Target, a USP8_dimer domain-containing protein from Haemonchus placei: MDDRVEDNMAFIMNVGERMSALMALGKPQKVSNTVPIVRYYRSMIEVHRMALSYLKNQDLERALVLLIRFCSFTIEELPKHHEFNTFAGEEKRTVFALLKPALDRAENLKKLLKAKFEVEAEEVRNYNAARQAKLEARRAQSGQAAERPTSIAASGEANVVNIV

Starting nanobody, numbered sequentially along the chain: QVQLVESGGGSVQPGGSLRLSCVVSGYSVSDYWNGWFRQVPGKGLEWVSGIENSGGDTYYADSVKGRFTISQDNAKNTVYLQMNSLKPEDTAMYYCAAIGLYSDDDFIRYYWGKGTQVTVSS

This is the structural model for those sequences.
């Protein structure tokens, strides 16, 4: 017998799905030759600065997303711009000088967030297991007045006070 | 397991030539953006050259255009930097880098060499 008490079960995306969603949010837009490349470089410098600001404020997810966007746009999109080989402005040197520190920081954030997500997933699993045991105990109790399947919840034998 | 072995650095007189090599095992260079960076002690990292994956288009910093040539040999899984007409200002530690951004569980996959010293002096 289904009832709406199960509607209160907690939900969390699994760790792999959460990590993949961060990568998708970090995917850069395609570079356009109609925009001067210097504007892209200045934008990337600002994206990097914003990422460090989020990191300072302990917003690790947003910091990681922006670092991924900075790195991926710089490596995969900027070289496709028709001005890439002719532009010699200092902004180009600045962006490429930031690349290795940004990659190192993104890797560290990835490890931290993966560990955090693993803890959160375990907490949700523990919450849901306790909730399910409580629901099965309630079903066993209310089903005493009617014939029921053999699927009686064994949680009534739990070593918790509320079973007594 | 991944290995990235740089070689070919050394001392040379102005106007001389050197060829740097970056031999890779554990991944295919054709799947990665490959590049060279350099650093003079006390100064920031400077990008030198890059080549798109699969040995595509090549890119150069203005300071090395016409003098340096990046290439890769997919069969040998090796990235090269041919450095001609060397100048004293080319003196630096040179680093090979490989960067890939498409992996199922890795957002960013990258490898950096330990560097090889290039010294240009009379």
């Amino acid at each position: 017998m289904d009832d709406r008490v199960e509607d209160n079960m907690a939900f969390i995306m699994n760790v792999g799905e959460r990590m993949s969603a961060l990568m998708a949010l970090g995917k850069p837009q395609k570079v356009s030759n109609t925009v001067p490349i210097v504007r892209y470089y200045r934008s990337m410098i600002e994206v990097h600065r914003m990422a460090l600001s989020y990191l300072k404020n302990q917003d690790l997810e947003r910091a990681l997303v922006l670092l991924i966007r900075f790195c991926s746009f710089t490596i995969e999109e900027l070289p496709k711009h028709h001005e890439f080989n002719t532009f010699a402005g200092e902004e180009k040197r600045t962006v490429f000088a930031l690349l290795k520190p940004a990659l190192d920081r993104a890797e560290n954030l990835k490890k931290l967030l993966k560990a955090k997500f693993e803890v959160e997933a375990e907490e949700v699993r523990n919450y849901n297991a306790a909730r399910q045991a409580k629901l099965e105990a309630r079903r066993a109790q209310s089903g005493q007045a009617a014939e029921r399947p053999t699927s009686i919840a064994a949680s009534g034998e739990a070593n918790v006070v509320n079973i007594v | 397991q991944v290995q990235l072995v740089e070689s070919g650095g050394g001392s040379v007189q102005p106007g001389g030539s050197l060829r740097l090599s970056c031999v890779v095992s554990g991944y295919s260079v054709s799947d990665y953006w490959n590049g060279w960076f350099r650093q003079v002690p006390g100064k920031g990292l400077e990008w030198v050259s890059g080549i798109e994956n699969s040995g595509g288009d090549t890119y150069y910093a203005d300071s090395v255009k016409g003098r340096f040539t990046i290439s890769q040999d997919n069969a040998k899984n090796t990235v090269y930097l041919q450095m001609n007409s060397l100048k004293p200002e080319d003196t630096a530690m040179y680093y090979c880098a490989a960067i890939g951004l498409y992996s199922d569980d890795d957002f960013i996959r990258y490898y950096w060499g330990k560097g090889t010293q290039v010294t240009v002096s009379s």

All structures and binding outcomes here are computed predictions, not measurements.

## Variant 1: positions 33 and 108

The predicted binding call for p.Trp33Val with p.Ile108Leu is a large loss. In the template, the best design so far, CDR1 Trp33 rests on target Ile75, and CDR3 Ile108 lies against target Ile68, Cys71 and Leu103. The variant has no reliable pose. Valine removes a broad aromatic surface and leucine shifts a branch point, but their effects cannot be separated. Neither is kept.

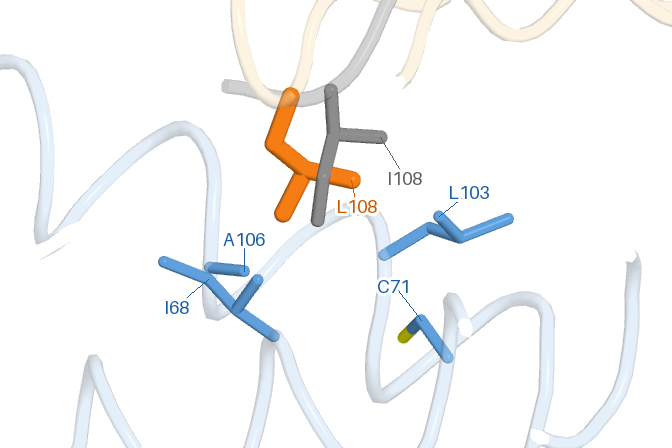
Binder p.Ile108Leu near target Ile68, Cys71 and Leu103, with the old side chain gray, the new one orange and target residues blue. Each close-up shows one of several predicted models, with close polar atoms joined by dashes; only those that persist from model to model count as bonds in the text.

## Variant 2: positions 99 and 107

According to the prediction, p.Ile99Phe with p.Phe107Met makes the binder worse at holding the target. In CDR3, Ile99 normally meets target Ile75 and Leu103, while Phe107 covers target Met23 and Ile68. The variant cannot be placed with confidence. Both replacements are hydrophobic, so shape may be the problem at either site. The template stays.

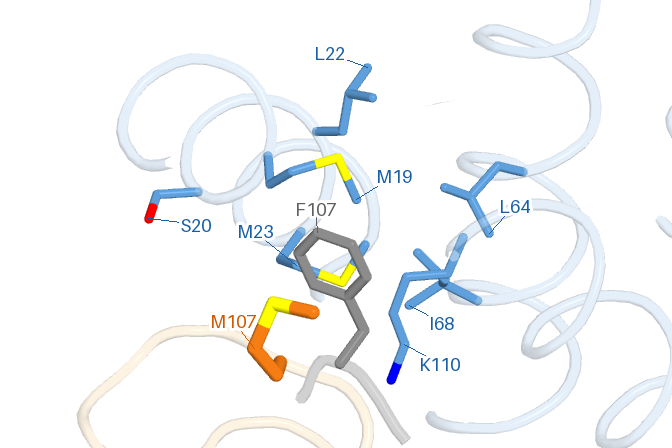
Binder p.Phe107Met near target Met19, Met23, Leu64 and Ile68.

## Variant 3: position 99

In models of the complex, the p.Ile99Gln variant binds far less favorably than the template. Its placement is uncertain, so the new contacts are unknown. A polar amide probably makes a poor substitute for isoleucine against the nonpolar target residues Ile75 and Leu103. Ile99 stays.

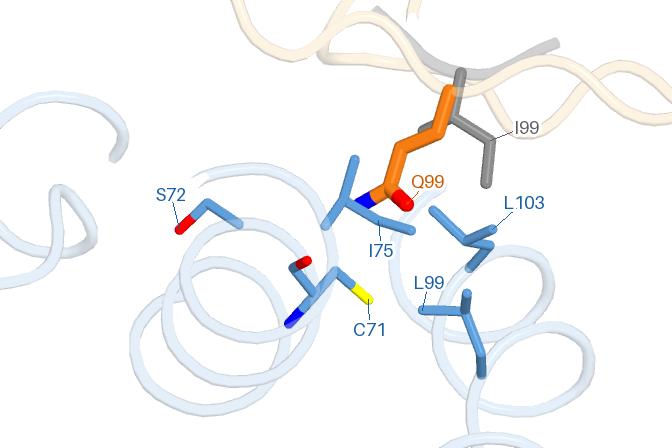
Binder p.Ile99Gln, laid onto the earlier design's pose, near target Ile75, Leu99 and Leu103.

## Variant 4: position 52

Next is p.Glu52Gly. Predicted call: enhances binding. Neither glutamate nor glycine at this CDR2 position touches the target consistently. Elsewhere, binder Tyr102 gains contact with target Met23, and binder Tyr110 packs against target Asp104. Removing a charged side chain may let the loops settle differently, though the contacts give no direct explanation. This variant becomes the template.

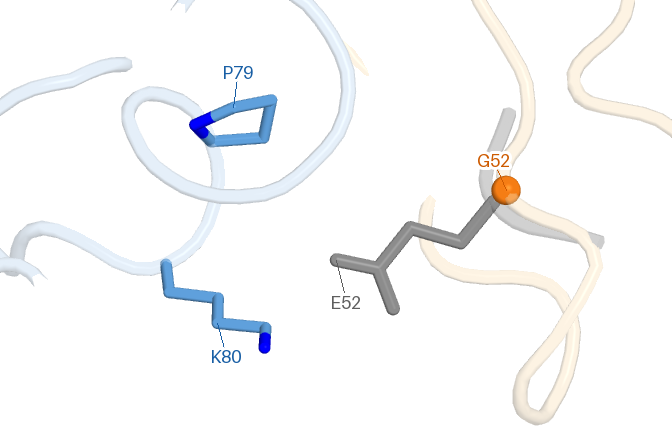
Binder p.Glu52Gly near target Pro79 and Lys80.

## Variant 5: position 106

The predicted binding call for p.Asp106Arg is a large loss. CDR3 Asp106 only grazes target Met23 in this template, although it forms a salt bridge with target Lys110 in the starting design. With arginine, no dependable pose emerges. A long positive side chain near that lysine could be unfavorable, but current contacts do not establish this. Asp106 stays.

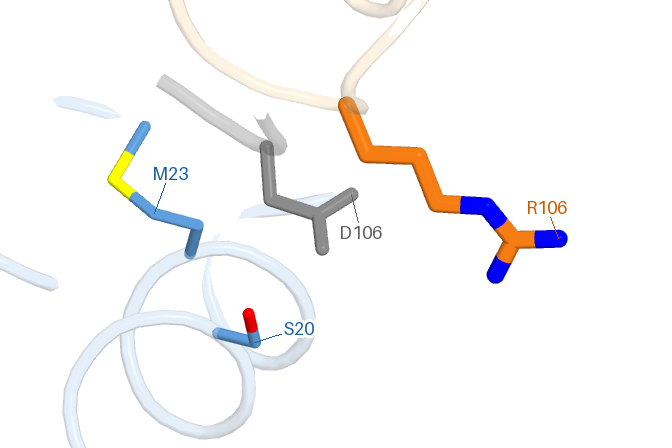
Binder p.Asp106Arg near target Ser20 and Met23.

## Variant 6: positions 102 and 108

According to the prediction, p.Tyr102Phe with p.Ile108Leu makes the binder much better at holding the target. CDR3 Tyr102 lies against target Met23 and Lys27, whereas Phe102 only brushes Met23. Binder residue 108 trades target Ile68 for Leu103 and adds a backbone hydrogen bond to target Lys110. Binder Asp106 also approaches the like-charged target Glu107.

The loop may seat better overall, but neither edit can take the credit alone. Since Leu108 is accommodated here, suspicion in variant 1 shifts toward p.Trp33Val. Both new edits enter the template.

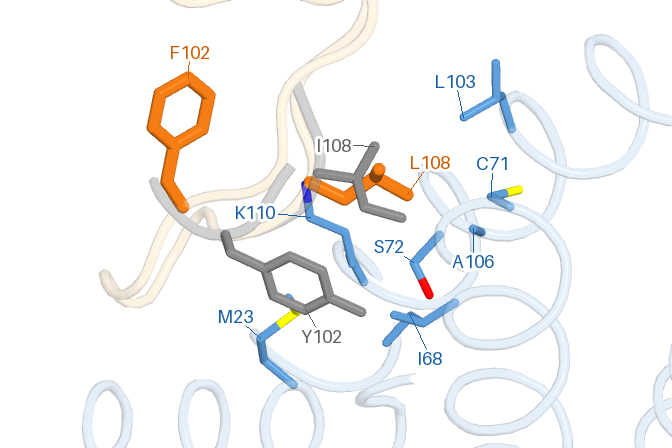
Binder p.Ile108Leu and p.Tyr102Phe near target Met23, Ile68, Leu103 and Lys110.

## Variant 7: positions 100 and 110

In models of the complex, the variant with p.Gly100Arg and p.Tyr110Ser binds more favorably than the template. CDR3 position 100 has no lasting target contact before or after. Binder Ser110 keeps the tyrosine's contact with target Leu103 but gives up Glu107 and Asp104, including the hydrogen bond to Asp104.

Binder Leu101 now reaches target Ile75, and Phe102 settles on target Met23 and Lys27. Binder Asp106 leaves target Glu107, Ile99 loses target Leu99, and Leu108 loses its backbone hydrogen bond. Repacking and reduced repulsion may outweigh the losses, though which edit is responsible is unknown. Both are carried forward.

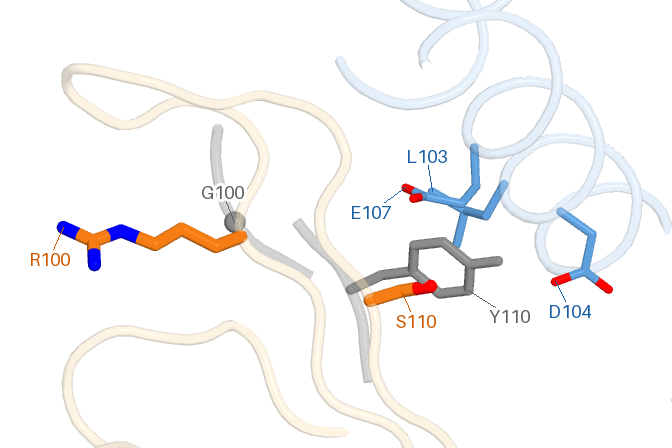
Binder p.Tyr110Ser and p.Gly100Arg, with target Leu103, Asp104 and Glu107.

## Variant 8: position 107

Now p.Phe107Val. Predicted call: greatly reduces binding. In this template, binder Phe107 spans target Met19, Met23, Leu64, Ile68 and Lys110, with a backbone hydrogen bond to the lysine. Valine retains only Met23, and binder Arg109 loses its salt bridge to target Glu107. New backbone hydrogen bonds nearby do not compensate. Valine appears too small to cover this largely hydrophobic patch, and Phe107 stays.

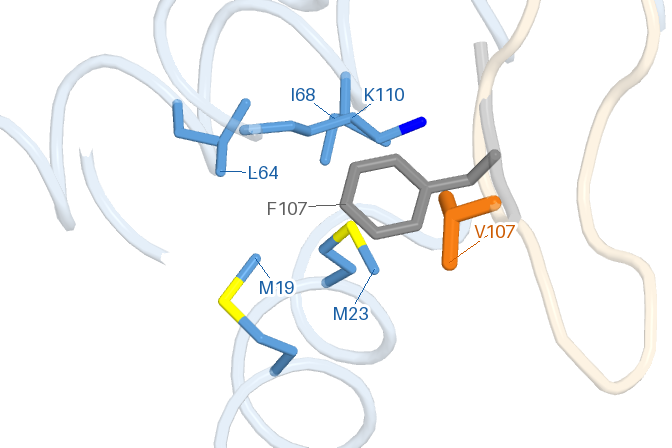
Binder p.Phe107Val near target Met19, Met23, Leu64, Ile68 and Lys110.

## Variant 9: positions 102 and 107

The predicted binding call for p.Phe102Ser with p.Phe107Met is a large loss. Binder Phe102 covers target Met23, Lys27, Ile68 and Ser72, while serine holds none of them steadily. Binder Met107 keeps target Met23, Ile68 and the backbone hydrogen bond but misses Met19 and Leu64. The salt bridge from binder Asp106 to target Lys110 also goes. Removing both rings probably leaves this surface poorly covered. Neither edit is kept.

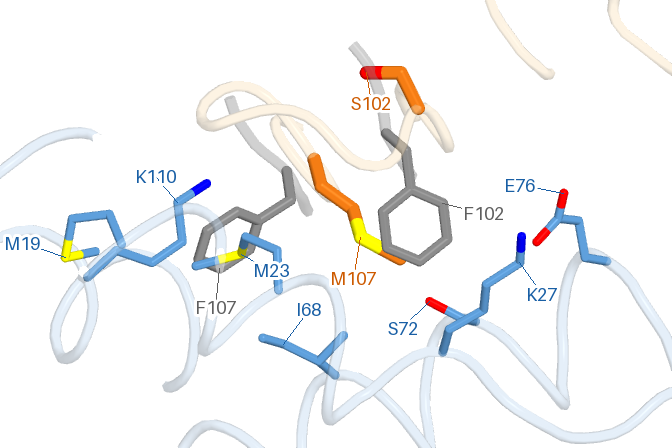
Binder p.Phe107Met and p.Phe102Ser near target Met19, Met23, Lys27 and Ile68.

## Variant 10: positions 102 and 109

According to the prediction, p.Phe102Leu with p.Arg109Asp makes the binder much worse at holding the target. Binder Leu102 touches the same residues as phenylalanine. In CDR3, Arg109 pairs with target Glu107 despite lying near the positive Lys110, whereas Asp109 scarcely reaches Glu107 and shares its charge. Binder Asp106 also loses its salt bridge, and Phe107 slips off target Leu64 and Ile68. Charge reversal is a plausible cause, but leucine may contribute. The template stays.

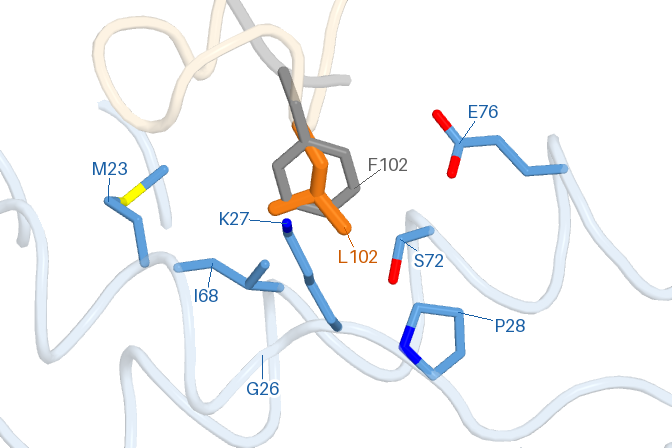
Binder p.Phe102Leu near target Met23, Lys27, Ile68 and Ser72.

## Variant 11: position 99

In models of the complex, the p.Ile99Trp variant binds far less favorably than the template. No trustworthy pose replaces the packing of binder Ile99 on target Ile75 and Leu103. Tryptophan may be too bulky. Together with the glutamine and phenylalanine variants, this suggests a site suited to a compact aliphatic side chain. Ile99 stays.

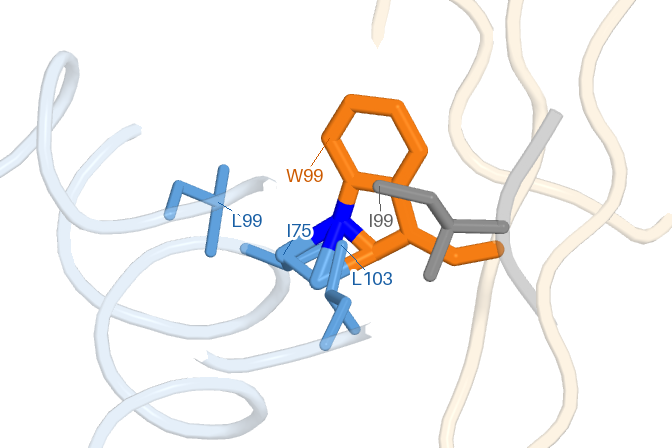
Binder p.Ile99Trp near target Ile75, Leu99 and Leu103.

## Variant 12: position 107

Here p.Phe107Met is tried alone. Predicted call: greatly reduces binding. Methionine touches target Ser20 and Met23, giving up the ring's contacts with Met19, Leu64, Ile68 and Lys110. Binder Leu108 loses target Cys71, and Arg109 loses its salt bridge. As with valine, hydrophobicity alone seems insufficient, and the flat, rigid ring may help position its neighbors. Phe107 stays.

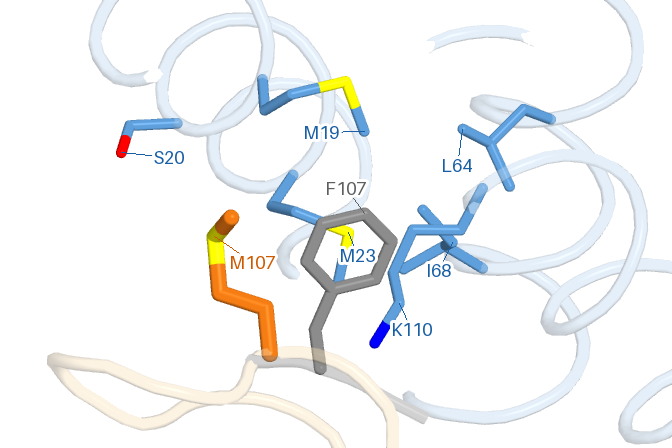
Binder p.Phe107Met near target Met19, Ser20, Met23, Leu64 and Ile68.

## Variant 13: positions 59 and 101

The predicted binding call for p.Tyr59His with p.Leu101Gln is a large loss. In CDR2, His59 preserves the tyrosine's contacts with target Pro79 and Phe84. In CDR3, Leu101 lies across target Ser72, Ile75 and Glu76, but glutamine keeps only Ile75. The binder's Asp106 salt bridge and Phe107's contact with target Leu64 also disappear. The contacts point toward position 101, without clearing histidine. Neither edit is kept.

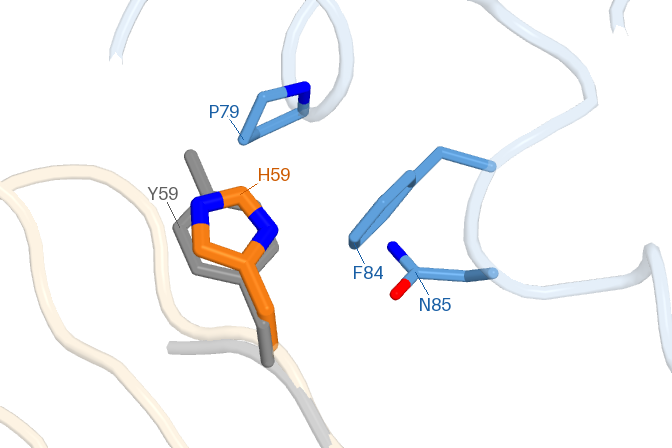
Binder p.Tyr59His near target Pro79, Phe84 and Asn85.

## Variant 14: position 103

According to the prediction, p.Ser103Gly makes the binder worse at holding the target. CDR3 Ser103 only skims target Met23, and glycine makes no stable contact. Its neighbors shuffle: binder Leu101 exchanges target Ile75 for Cys71, Leu108 exchanges target Cys71 for Ala106, and Phe107 loses target Leu64. Glycine's flexibility may loosen the loop. Ser103 stays.

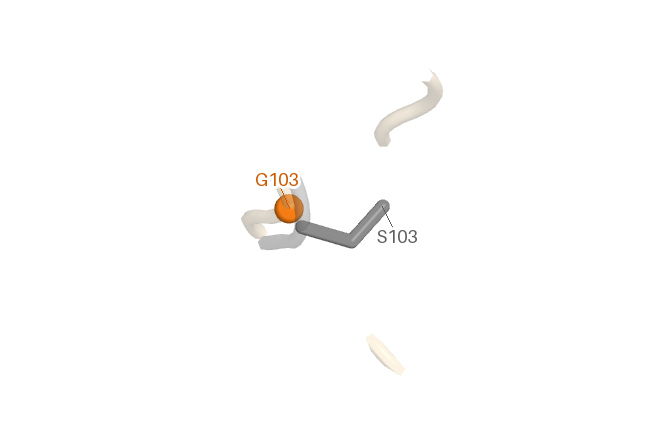
Binder p.Ser103Gly, with no target residue close enough to be drawn.

## Variant 15: position 102

In models of the complex, the variant with p.Phe102Leu alone binds far less favorably than the template. Leucine retains target Met23 and Lys27 but loses Ile68 and Ser72. It reaches all of these in variant 10, which also fares badly, so the ring probably offers a closer fit and not just reach. That earlier loss therefore cannot be assigned solely to p.Arg109Asp. Phe102 stays.

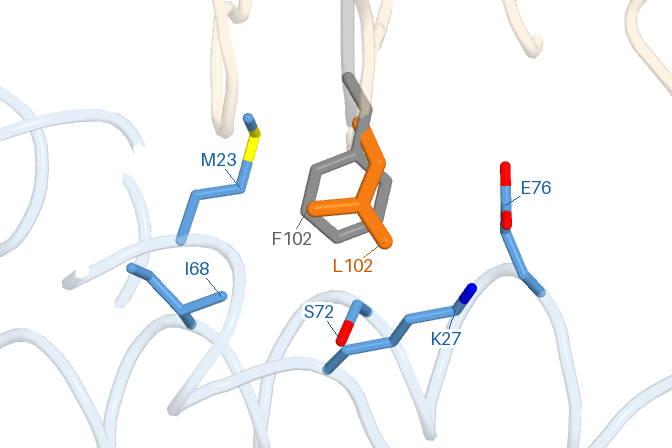
Binder p.Phe102Leu near target Met23, Lys27, Ile68 and Ser72.

## Variant 16: positions 58 and 109

Next are p.Thr58Ile and p.Arg109His. Predicted call: reduces binding. CDR2 position 58 has no persistent target contact with either side chain. Binder His109, shorter than arginine and mostly neutral, loses the salt bridge to target Glu107 and only brushes Lys110. The missing charge pair is the likelier cause, although the edits are not separated. The template stays.

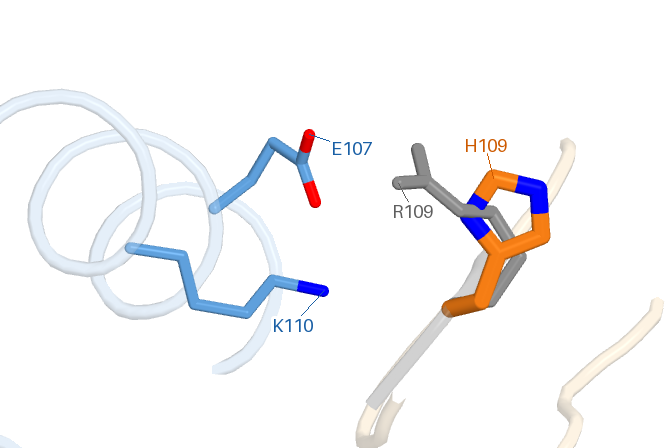
Binder p.Arg109His near target Glu107 and Lys110.

## Variant 17: position 101

The predicted binding call for p.Leu101Arg is a large loss. Arginine replaces leucine's packing on target Ser72, Ile75 and Glu76 with a hydrogen bond to Ser72 and a salt bridge to Glu76. Meanwhile, binder Phe102 loses target Lys27, Ile68 and Ser72. The new polar bonds apparently fail to repay the lost packing, consistent with the glutamine variant. Leu101 stays.

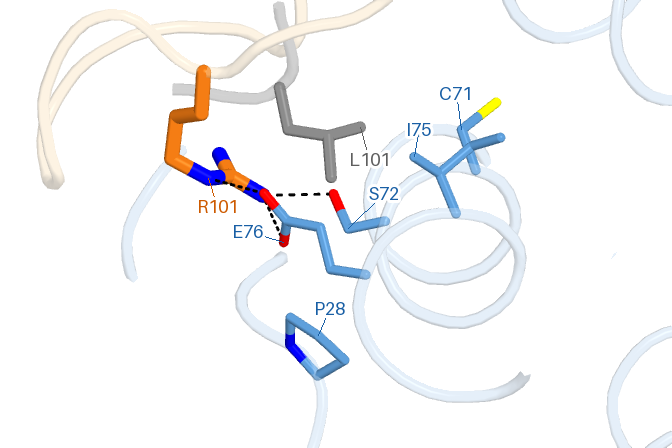
Binder p.Leu101Arg near target Ser72, Ile75 and Glu76.

## The best design and what the target favors

Variant 7 is the best overall, carrying p.Glu52Gly, p.Gly100Arg, p.Tyr102Phe, p.Ile108Leu and p.Tyr110Ser. It has a confidently modelled interface and is predicted to bind far better than the starting nanobody.

Final sequence: QVQLVESGGGSVQPGGSLRLSCVVSGYSVSDYWNGWFRQVPGKGLEWVSGIGNSGGDTYYADSVKGRFTISQDNAKNTVYLQMNSLKPEDTAMYYCAAIRLFSDDDFLRSYWGKGTQVTVSS

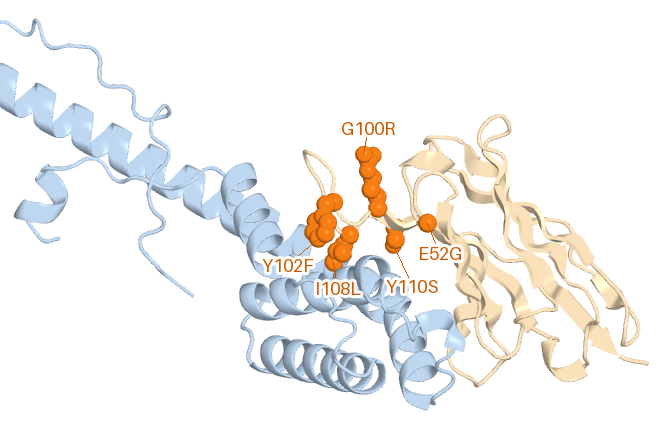
The whole final complex, with the target pale blue, the binder pale orange and the side chains that differ from the start as orange spheres.

The predictions favor a closely fitted, hydrophobic CDR3 laid across the target's helices. They prefer phenylalanine at binder positions 102 and 107, covering the patch around target Met23 and Ile68. Compact aliphatic side chains suit the adjoining surface: binder Ile99 on target Ile75 and Leu103, Leu101 along target Ser72 to Glu76, and Leu108 on target Ile68, Cys71 and Leu103. At the edge, the models favor complementary charges, pairing binder Asp106 with target Lys110 and binder Arg109 with target Glu107.

Outside CDR3, binder Trp33 covers target Ile75, and Tyr59 covers target Pro79 and Phe84. Framework Phe37, Leu45, Trp47, Asp62 and Trp112 also touch the target but are untested. Binder Gly52 is favored without direct contact, while Arg100 and Ser110 are supported only as a pair.

The predictions argue against replacing either CDR3 phenylalanine with a smaller or more flexible side chain, putting bulky or polar residues at binder position 99, or introducing glycine at 103. They also disfavor reversing the edge charges and trading Leu101's packing for polar bonds, even when a new salt bridge forms.